An arginine projects from a helix of Cmr5, a CRISPR type III-B/RAMP module-associated protein from Cyanophyceae, one turn away from an aspartate. This pair lies in the site facing a 94-residue minibinder. Every structure here is computed, and every effect on binding is a prediction rather than a measurement.

Target sequence: MGGYVIECSLKSLICDREGKTNFKDTRVFKQGLSGSQLHSLSKLLETVPALQRAIELDRTNRYRDAWNTVSDIWRNDSLRYSDKMGDKQESQRFIKAIKVLHRFILDQQGETS

Starting binder: SLPPRLRLEDADGNPIDLPAESEIRREAERAARIPSLDAAAREFRRILRLHASALGLDEPGSEARLTITAEGRTVTLTARRTPDDRLRITTTEN

In silico complex, binder last:
Amino acid sequence: MGGYVIECSLKSLICDREGKTNFKDTRVFKQGLSGSQLHSLSKLLETVPALQRAIELDRTNRYRDAWNTVSDIWRNDSLRYSDKMGDKQESQRFIKAIKVLHRFILDQQGETS
Amino acid sequence: SLPPRLRLEDADGNPIDLPAESEIRREAERAARIPSLDAAAREFRRILRLHASALGLDEPGSEARLTITAEGRTVTLTARRTPDDRLRITTTEN
Repeated sequence: MGGYVIECSLKSLICDREGKTNFKDTRVFKQGLSGSQLHSLSKLLETVPALQRAIELDRTNRYRDAWNTVSDIWRNDSLRYSDKMGDKQESQRFIKAIKVLHRFILDQQGETS
Repeated sequence: SLPPRLRLEDADGNPIDLPAESEIRREAERAARIPSLDAAAREFRRILRLHASALGLDEPGSEARLTITAEGRTVTLTARRTPDDRLRITTTEN
């Protein structure tokens, strides 16, 4: 659930940057990613280099730490998501990281006026 | 010609100090030299959004104002973390 929020947020940002309402109409979808890559947070982030750089160069480490936390837990498919969430402290770290990243991605979307 | 003057302030009007070699300062100075005022403003909005946490925009009610003065014109961008935890940026020109 948590990683899906970030996946959807990245796809929404890509739509916003390309001026599309549907991800399937984006250049990223049509020309870049295929199959399981459409669900890979790392592959999606690579399609937004300015955001990737911002996470990598973040002097506060706030976004980098959040990204690493989410990517580590979400990428561990052999460790079931529910197993990770059984540890209360790990669950709280994951949810906090999701909130941080989600807001950061939403902040990047432009508003007219 | 004179270089653009950049001023960055919090909600109380206190200067927000950035390290001399910060990426934010470099990006802002580069954007200040964009001839099109509309294009410069778009770039300043991108910079404020990308660096909101470093500018102190994490808590609801927090604010950062970027004022750019060049060639007798002043543009002010105000970024605010709203009560619903969204980032809102307004642009004012004089």

That arginine is the target's Arg103, and the aspartate is Asp107. Each step swaps binder residues in the baseline, the best design so far.

## Step 1: Asp58 and Arg81

What happens with D58E and R81P? The binder's Asp58 forms salt bridges with the target's Arg62 and Arg103, while its Arg81 pairs with target Asp107. The variant ranks far worse, with no reliable pose. Glutamate keeps its charge, but proline loses one and may disrupt the third strand.

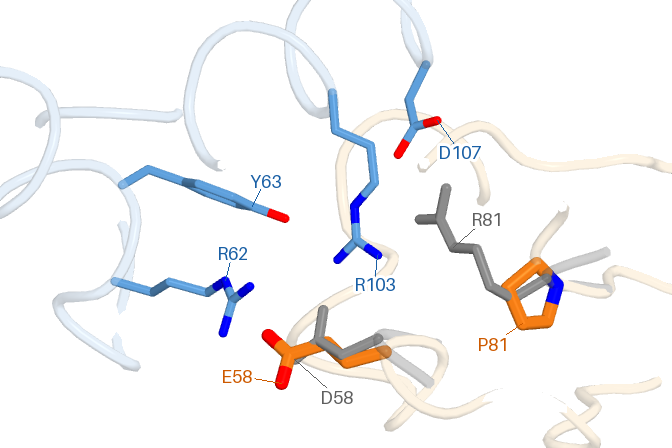
D58E and R81P overlaid on the earlier pose near Arg62, Arg103 and Asp107, with old side chains gray, new ones orange and target residues blue. Throughout, dashed lines are the polar contacts of just the one model drawn; only those that persist from model to model count as bonds in the text.

## Step 2: Pro19 and Arg49

How do P19Q and R49Y fare? Binder Pro19 rests on target Arg59, and binder Arg49 hydrogen-bonds to target Asp107 and Gln108. The design ranks worse and its placement is uncertain. Glutamine may loosen the loop, or tyrosine may fit poorly.

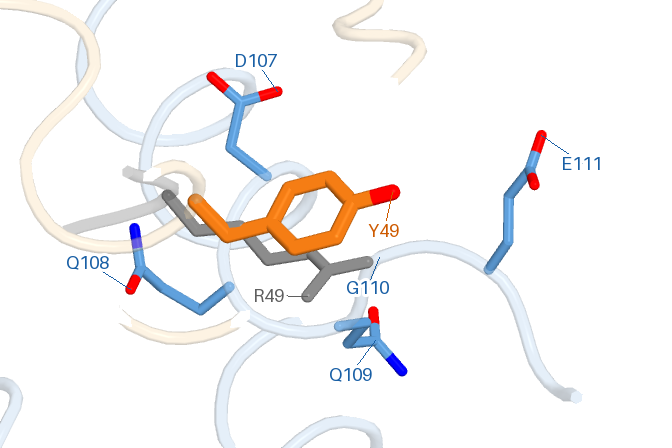
R49Y near target Asp107, Gln108 and Gly110.

## Step 3: Arg49, Ala54 and Ile89

What about R49P, A54H and I89Q? Binder Arg49 lies against target Asp107 and Gly110, Ala54 grazes target Thr60, and Ile89 has no steady partner. The modelled interface improves, and all three swaps enter the baseline.

Pro49 packs against the target's Asp107 and Gln108, keeping the backbone hydrogen bond to Gln108, and His54 settles on target Thr60. Gln89 has no steady contact. Binder Leu50 also gains target Ala50 and Gln108, and binder Glu23 reaches target Leu57. The second helix may sit more snugly, though no swap can be credited alone.

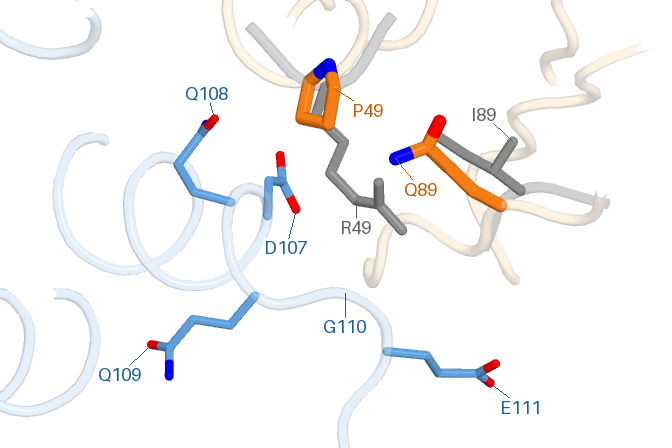
R49P and I89Q with target Asp107 through Glu111.

## Step 4: Leu57 and Leu87

What follows from L57M and L87S? Binder Leu57 brushes target Arg103, and binder Leu87 leans on target Asp107. The modelled interface deteriorates sharply, leaving no dependable pose. Serine may be too small to replace leucine's packing.

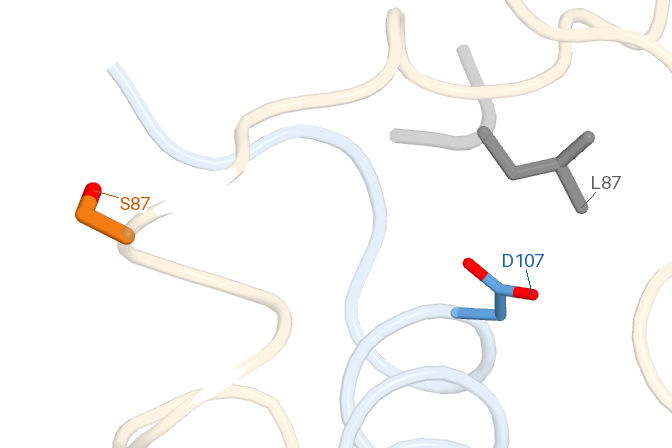
L87S overlaid on the earlier pose beside target Asp107.

## Step 5: Glu23 and Arg81

How does the binder respond to E23W and R81Y? Its Glu23 pairs with target Arg53, and its Arg81 with target Asp107. The swaps are predicted to weaken binding greatly. No clear arrangement emerges, plausibly because neutral rings replace neither salt bridge.

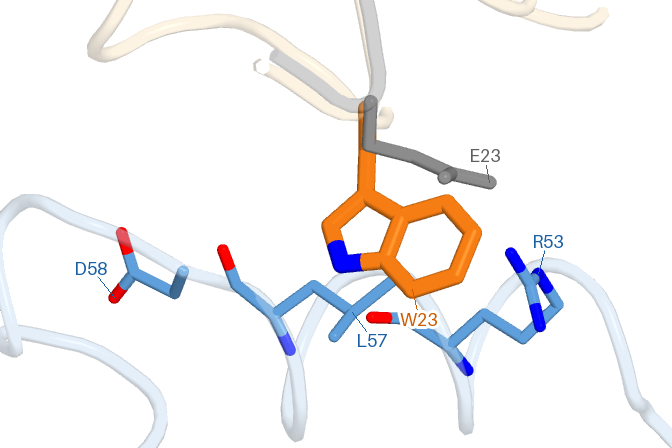
E23W overlaid on the earlier pose near target Arg53 and Leu57.

## Step 6: Three arginines

What do R81L, R86M and R88Y do? These binder arginines respectively pair with target Asp107, skim the same stretch, and rest on target Glu111. The variant ranks far worse and cannot be placed confidently. Stripping positive charge opposite acidic residues is a likely cause.

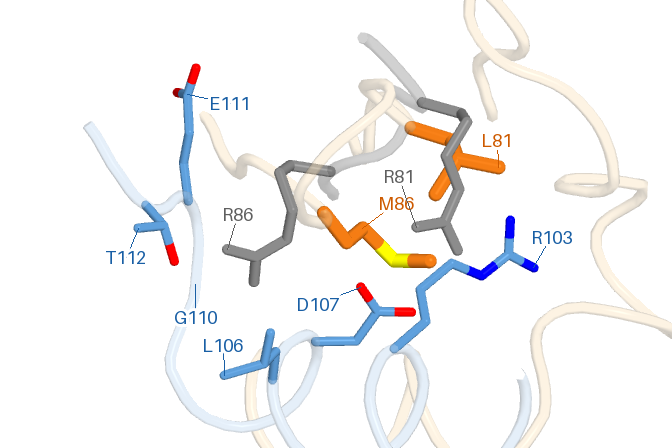
R86M and R81L overlaid on the earlier pose near target Arg103, Asp107 and Glu111.

## Step 7: Ala20, Leu50 and Arg88

What comes of A20K, L50N and R88A? Binder Ala20 hydrogen-bonds through its backbone to target Arg59, and binder Arg88 touches target Glu111. Binder Leu50 nestles among the target's Ala50, Leu51, Ala54 and Gln108. The modelled interface deteriorates badly, with no trustworthy pose. Polar asparagine probably suits that largely nonpolar patch poorly, although the other swaps may contribute.

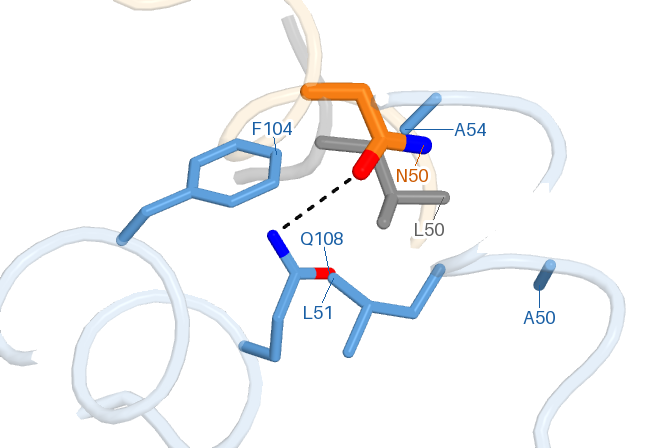
L50N among target Ala50, Leu51, Ala54 and Phe104.

## Step 8: Ser22, Leu57 and Asp85

Where do S22R, L57Y and D85E lead? Binder Ser22 and Leu57 lightly touch target Arg59 and Arg103, respectively, while binder Asp85 forms a salt bridge with Arg103. Predicted binding weakens greatly, and the pose is unresolved. The new arginine may repel target Arg59, or the larger side chains may crowd Arg103.

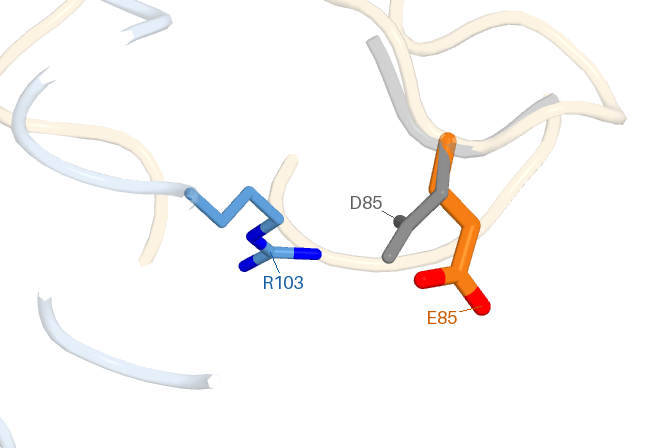
D85E overlaid on the earlier pose beside target Arg103.

## Step 9: Ile34 and Ser53

What is the effect of I34L and S53G? Binder Ile34 has no lasting target contact, while binder Ser53 packs against and hydrogen-bonds to target Tyr63. The design ranks better, so both swaps are kept.

Leu34 also lacks a partner, and Gly53 only grazes target Thr60 and Tyr63. Binder Asp58 now hydrogen-bonds to Tyr63, while binder His54 loses its packing on Thr60. Removing the serine side chain may free the tyrosine for a charged partner, though Leu34 could help indirectly.

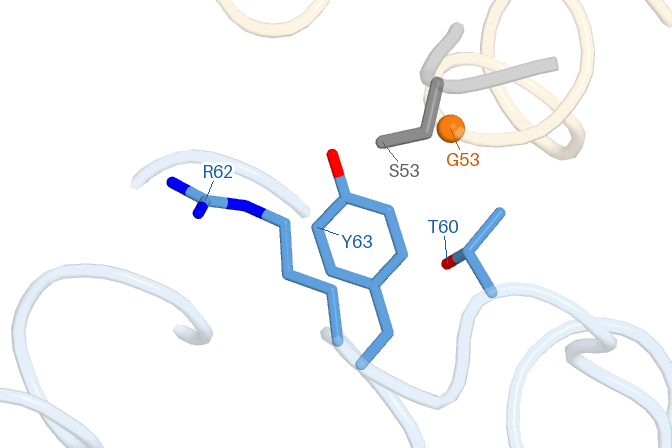
S53G near target Thr60, Arg62 and Tyr63.

## Step 10: Pro49 and Gly53

How do P49Y and G53H compare? Binder Pro49 sits on target Asp107 and Gln108, and binder Gly53 lies near target Tyr63. The variant ranks far worse, without a credible pose. Either ring may be too bulky for this face of the helix.

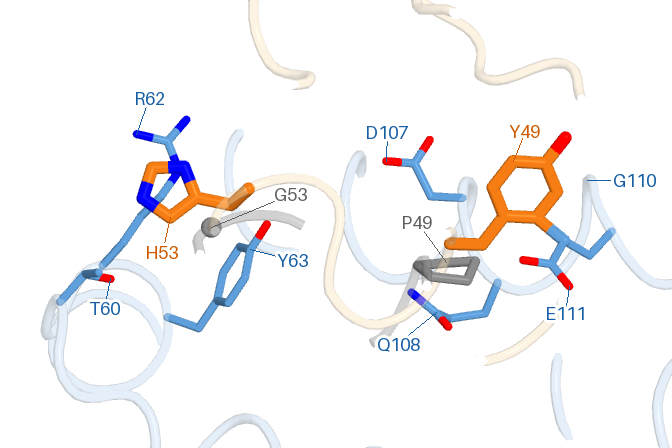
P49Y and G53H near target Tyr63, Asp107 and Gln108.

## Step 11: Gly53, Asp58 and Asp85

What results from G53S, D58Y and D85N? Binder Gly53 skims target Tyr63, both binder aspartates pair with target Arg103, and Asp58 also holds target Arg62. The modelled interface deteriorates severely, and placement becomes uncertain. Serine was present at the start, so the lost negative charges are the stronger suspects.

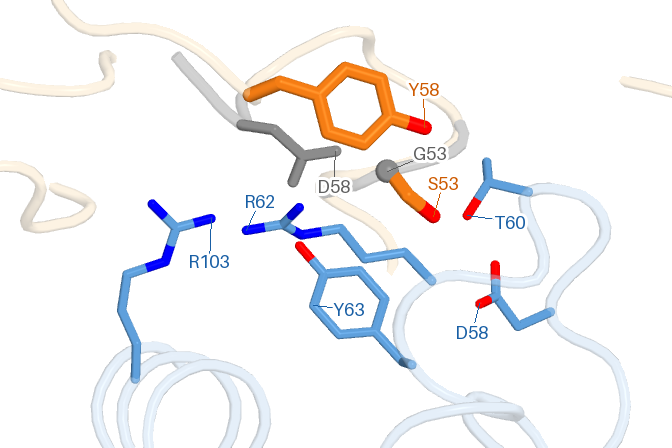
D58Y and G53S overlaid on the earlier pose near target Arg62, Tyr63 and Arg103.

## Step 12: Pro19, Arg88 and Thr90

What changes with P19D, R88P and T90N? Binder Pro19 contacts target Arg59, while binder Arg88 and Thr90 brush the target's tail around Ser113. The combination is predicted to weaken binding markedly and yields no firm pose. Proline lacks a backbone hydrogen-bond donor and may distort the fourth strand.

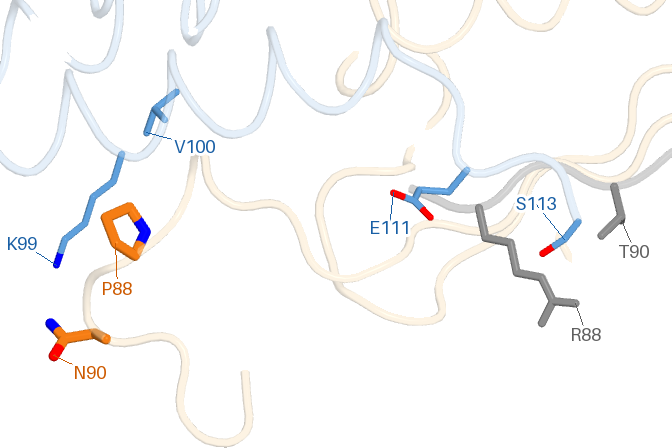
R88P and T90N overlaid on the earlier pose near target Glu111 and Ser113.

## Step 13: Leu50, Asp58 and Gln89

How do L50D, D58R and Q89Y turn out? Binder Leu50 covers the nonpolar patch, Asp58 links the target's Arg62 and Arg103, and Gln89 now shares a backbone hydrogen bond with target Glu111. The design ranks far worse, with no convincing arrangement. Burying a charge and placing arginine between arginines are both probably costly.

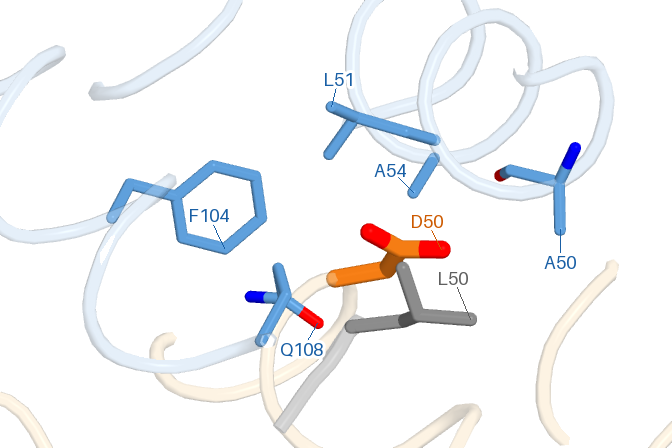
L50D overlaid on the earlier pose among target Ala50, Leu51 and Ala54.

## Step 14: Arg45 and Arg81

What about R45D with R81Y? Binder Arg45 has no steady partner, whereas binder Arg81 packs along target Arg103 and pairs with target Asp107. Predicted binding weakens sharply, and no reliable pose remains. Losing that salt bridge is the simpler explanation, although reversing the charge at position 45 could affect the fold.

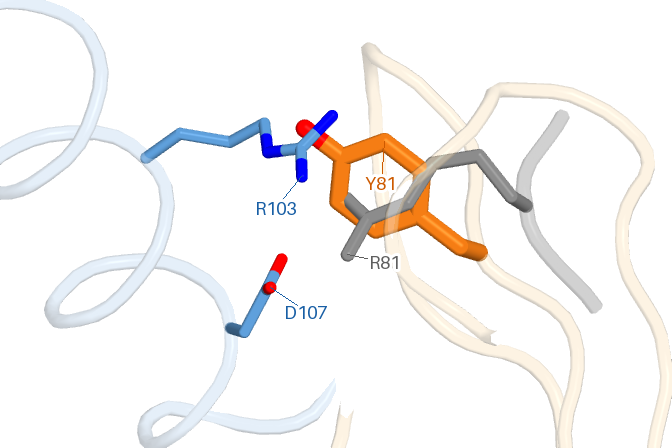
R81Y overlaid on the earlier pose beside target Arg103 and Asp107.

## Step 15: Arg26, Asp58 and Leu87

What do R26K, D58E and L87H bring? Binder Arg26 makes no stable target contact, Asp58 engages target Arg62, Tyr63 and Arg103, and Leu87 rests on target Asp107. The modelled interface deteriorates greatly, leaving the pose in doubt. The first two swaps preserve charge, which casts suspicion on replacing leucine with polar histidine.

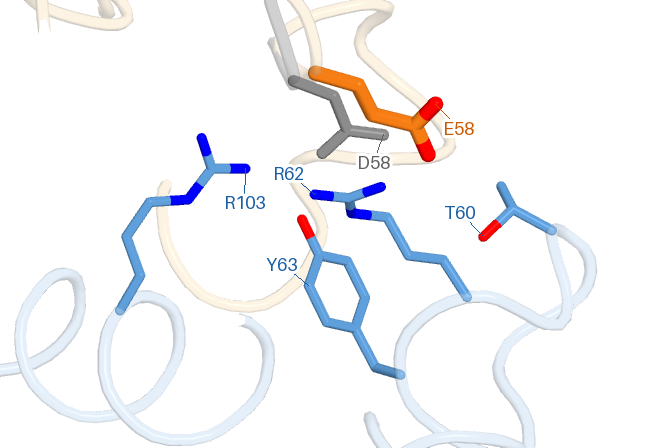
D58E overlaid on the earlier pose near target Arg62, Tyr63 and Arg103.

## Step 16: His51, Asp58 and Thr90

What happens with H51N, D58E and T90F? Binder His51 has no regular partner, Asp58 bridges the target's two arginines, and Thr90 just reaches target Ser113. The swaps are predicted to strengthen binding and join the baseline.

Glu58 keeps the aspartate's contacts, Phe90 packs on target Ser113, and Asn51 gains no partner. The ring's broader surface may help, but its effect is not isolated. Since glutamate is tolerated here, the accompanying swaps probably explain steps 1 and 15.

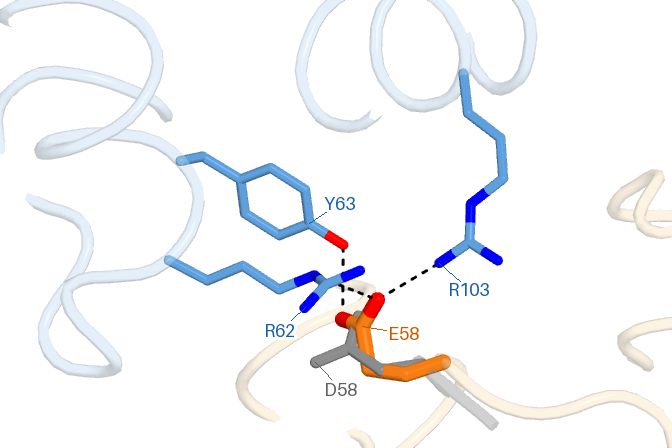
D58E with target Arg62, Tyr63 and Arg103.

## Step 17: Leu57, Arg81 and Phe90

How do L57Y, R81F and F90L perform? Binder Leu57 grazes target Arg103, Arg81 pairs with target Asp107, and Phe90 covers target Ser113. The variant ranks far worse and has no secure placement. As with the earlier Arg81 replacements, the missing salt bridge is a plausible reason.

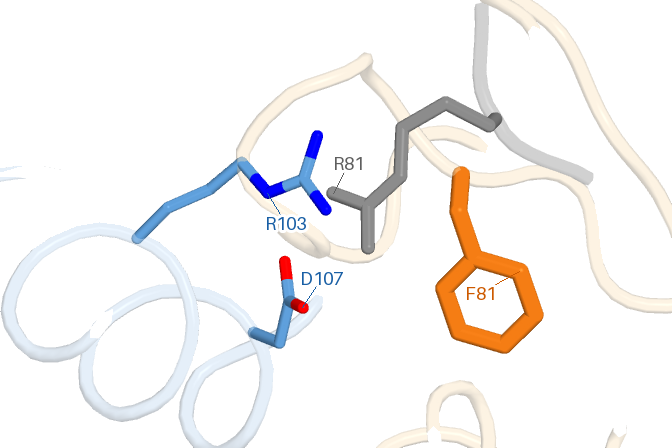
R81F overlaid on the earlier pose beside target Arg103 and Asp107.

## Step 18: Gly53, Leu55 and Arg88

What follows G53N, L55I and R88E? Binder Gly53 skims target Thr60 and Tyr63, Leu55 lacks steady contact, and Arg88 lies on target Glu111. Predicted binding weakens greatly, with the pose unsettled. Asparagine may crowd the target's loop, and glutamate may repel Glu111.

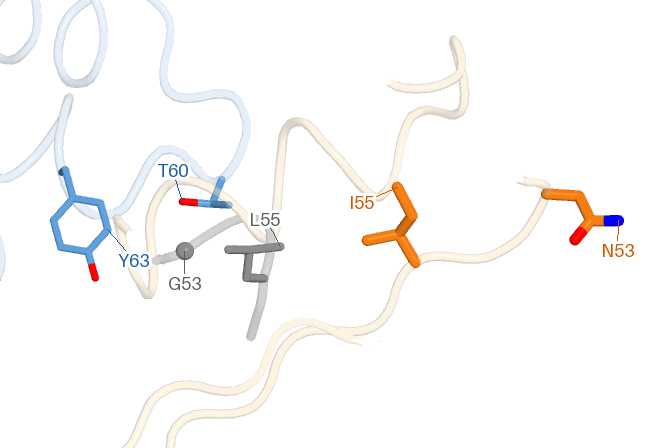
G53N and L55I overlaid on the earlier pose near target Thr60 and Tyr63.

## Step 19: Glu21, Glu27 and Gly53

Where do E21N, E27V and G53E leave the design? These binder positions lightly touch target Arg59, Arg53 and Tyr63, respectively. The modelled interface deteriorates sharply and no clear pose appears. Such faint contacts explain little, though crowding at position 53 or lost attraction to the arginines could contribute.

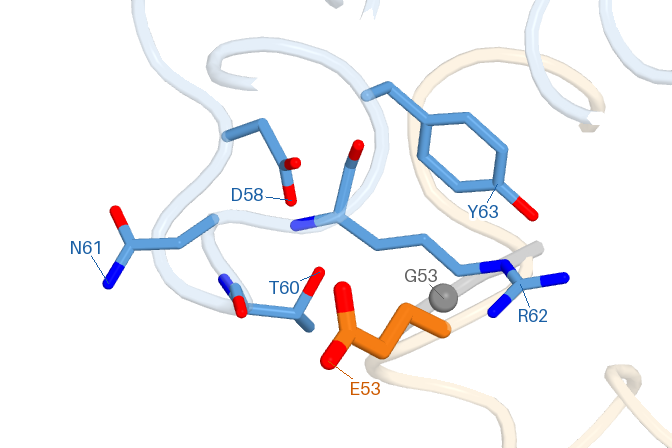
G53E overlaid on the earlier pose near target Thr60 and Tyr63.

## What this target wants

The best design comes from step 16. It carries I34L, R49P, H51N, S53G, A54H, D58E, I89Q and T90F, ranks far better than the start, and has a confidently predicted interface.

Final binder: SLPPRLRLEDADGNPIDLPAESEIRREAERAARLPSLDAAAREFRRILPLNAGHLGLEEPGSEARLTITAEGRTVTLTARRTPDDRLRQFTTEN

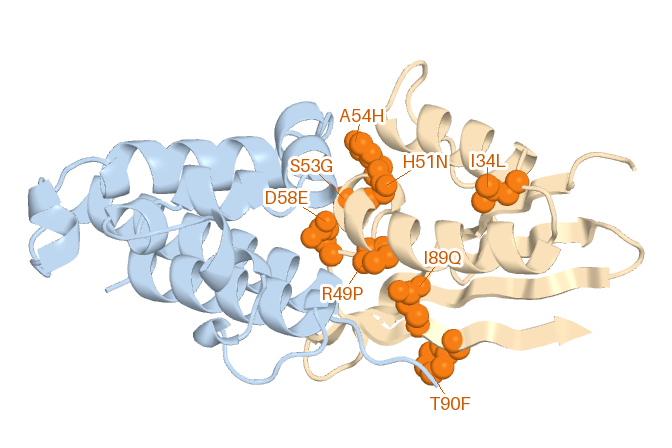
The final complex, with the target pale blue, the binder pale orange and side chains that differ from the start as orange spheres.

The predictions favor matched charges. Acids at binder positions 58 and 85 meet target Arg103, with Glu58 also holding target Arg62 and Tyr63. Binder Glu23 pairs with target Arg53, binder Arg81 with target Asp107, and binder Arg86 with target Glu111, which binder Arg88 also touches.

For packing, the models favor binder Leu50 on the patch formed by target Ala50, Leu51 and Ala54, with compact Pro49 alongside and Leu87 on target Asp107. Glycine at binder position 53 appears to leave useful room. At the edges, binder Pro19 and His54 meet target Arg59, and binder Phe90 covers target Ser113.

The predictions discourage replacing Arg81 or Arg88, removing the acids facing target Arg103, putting polar residues at binder positions 50 or 87, and adding bulk at 53 or tyrosine at 49. Because swaps always came in groups, each of these preferences remains an inference.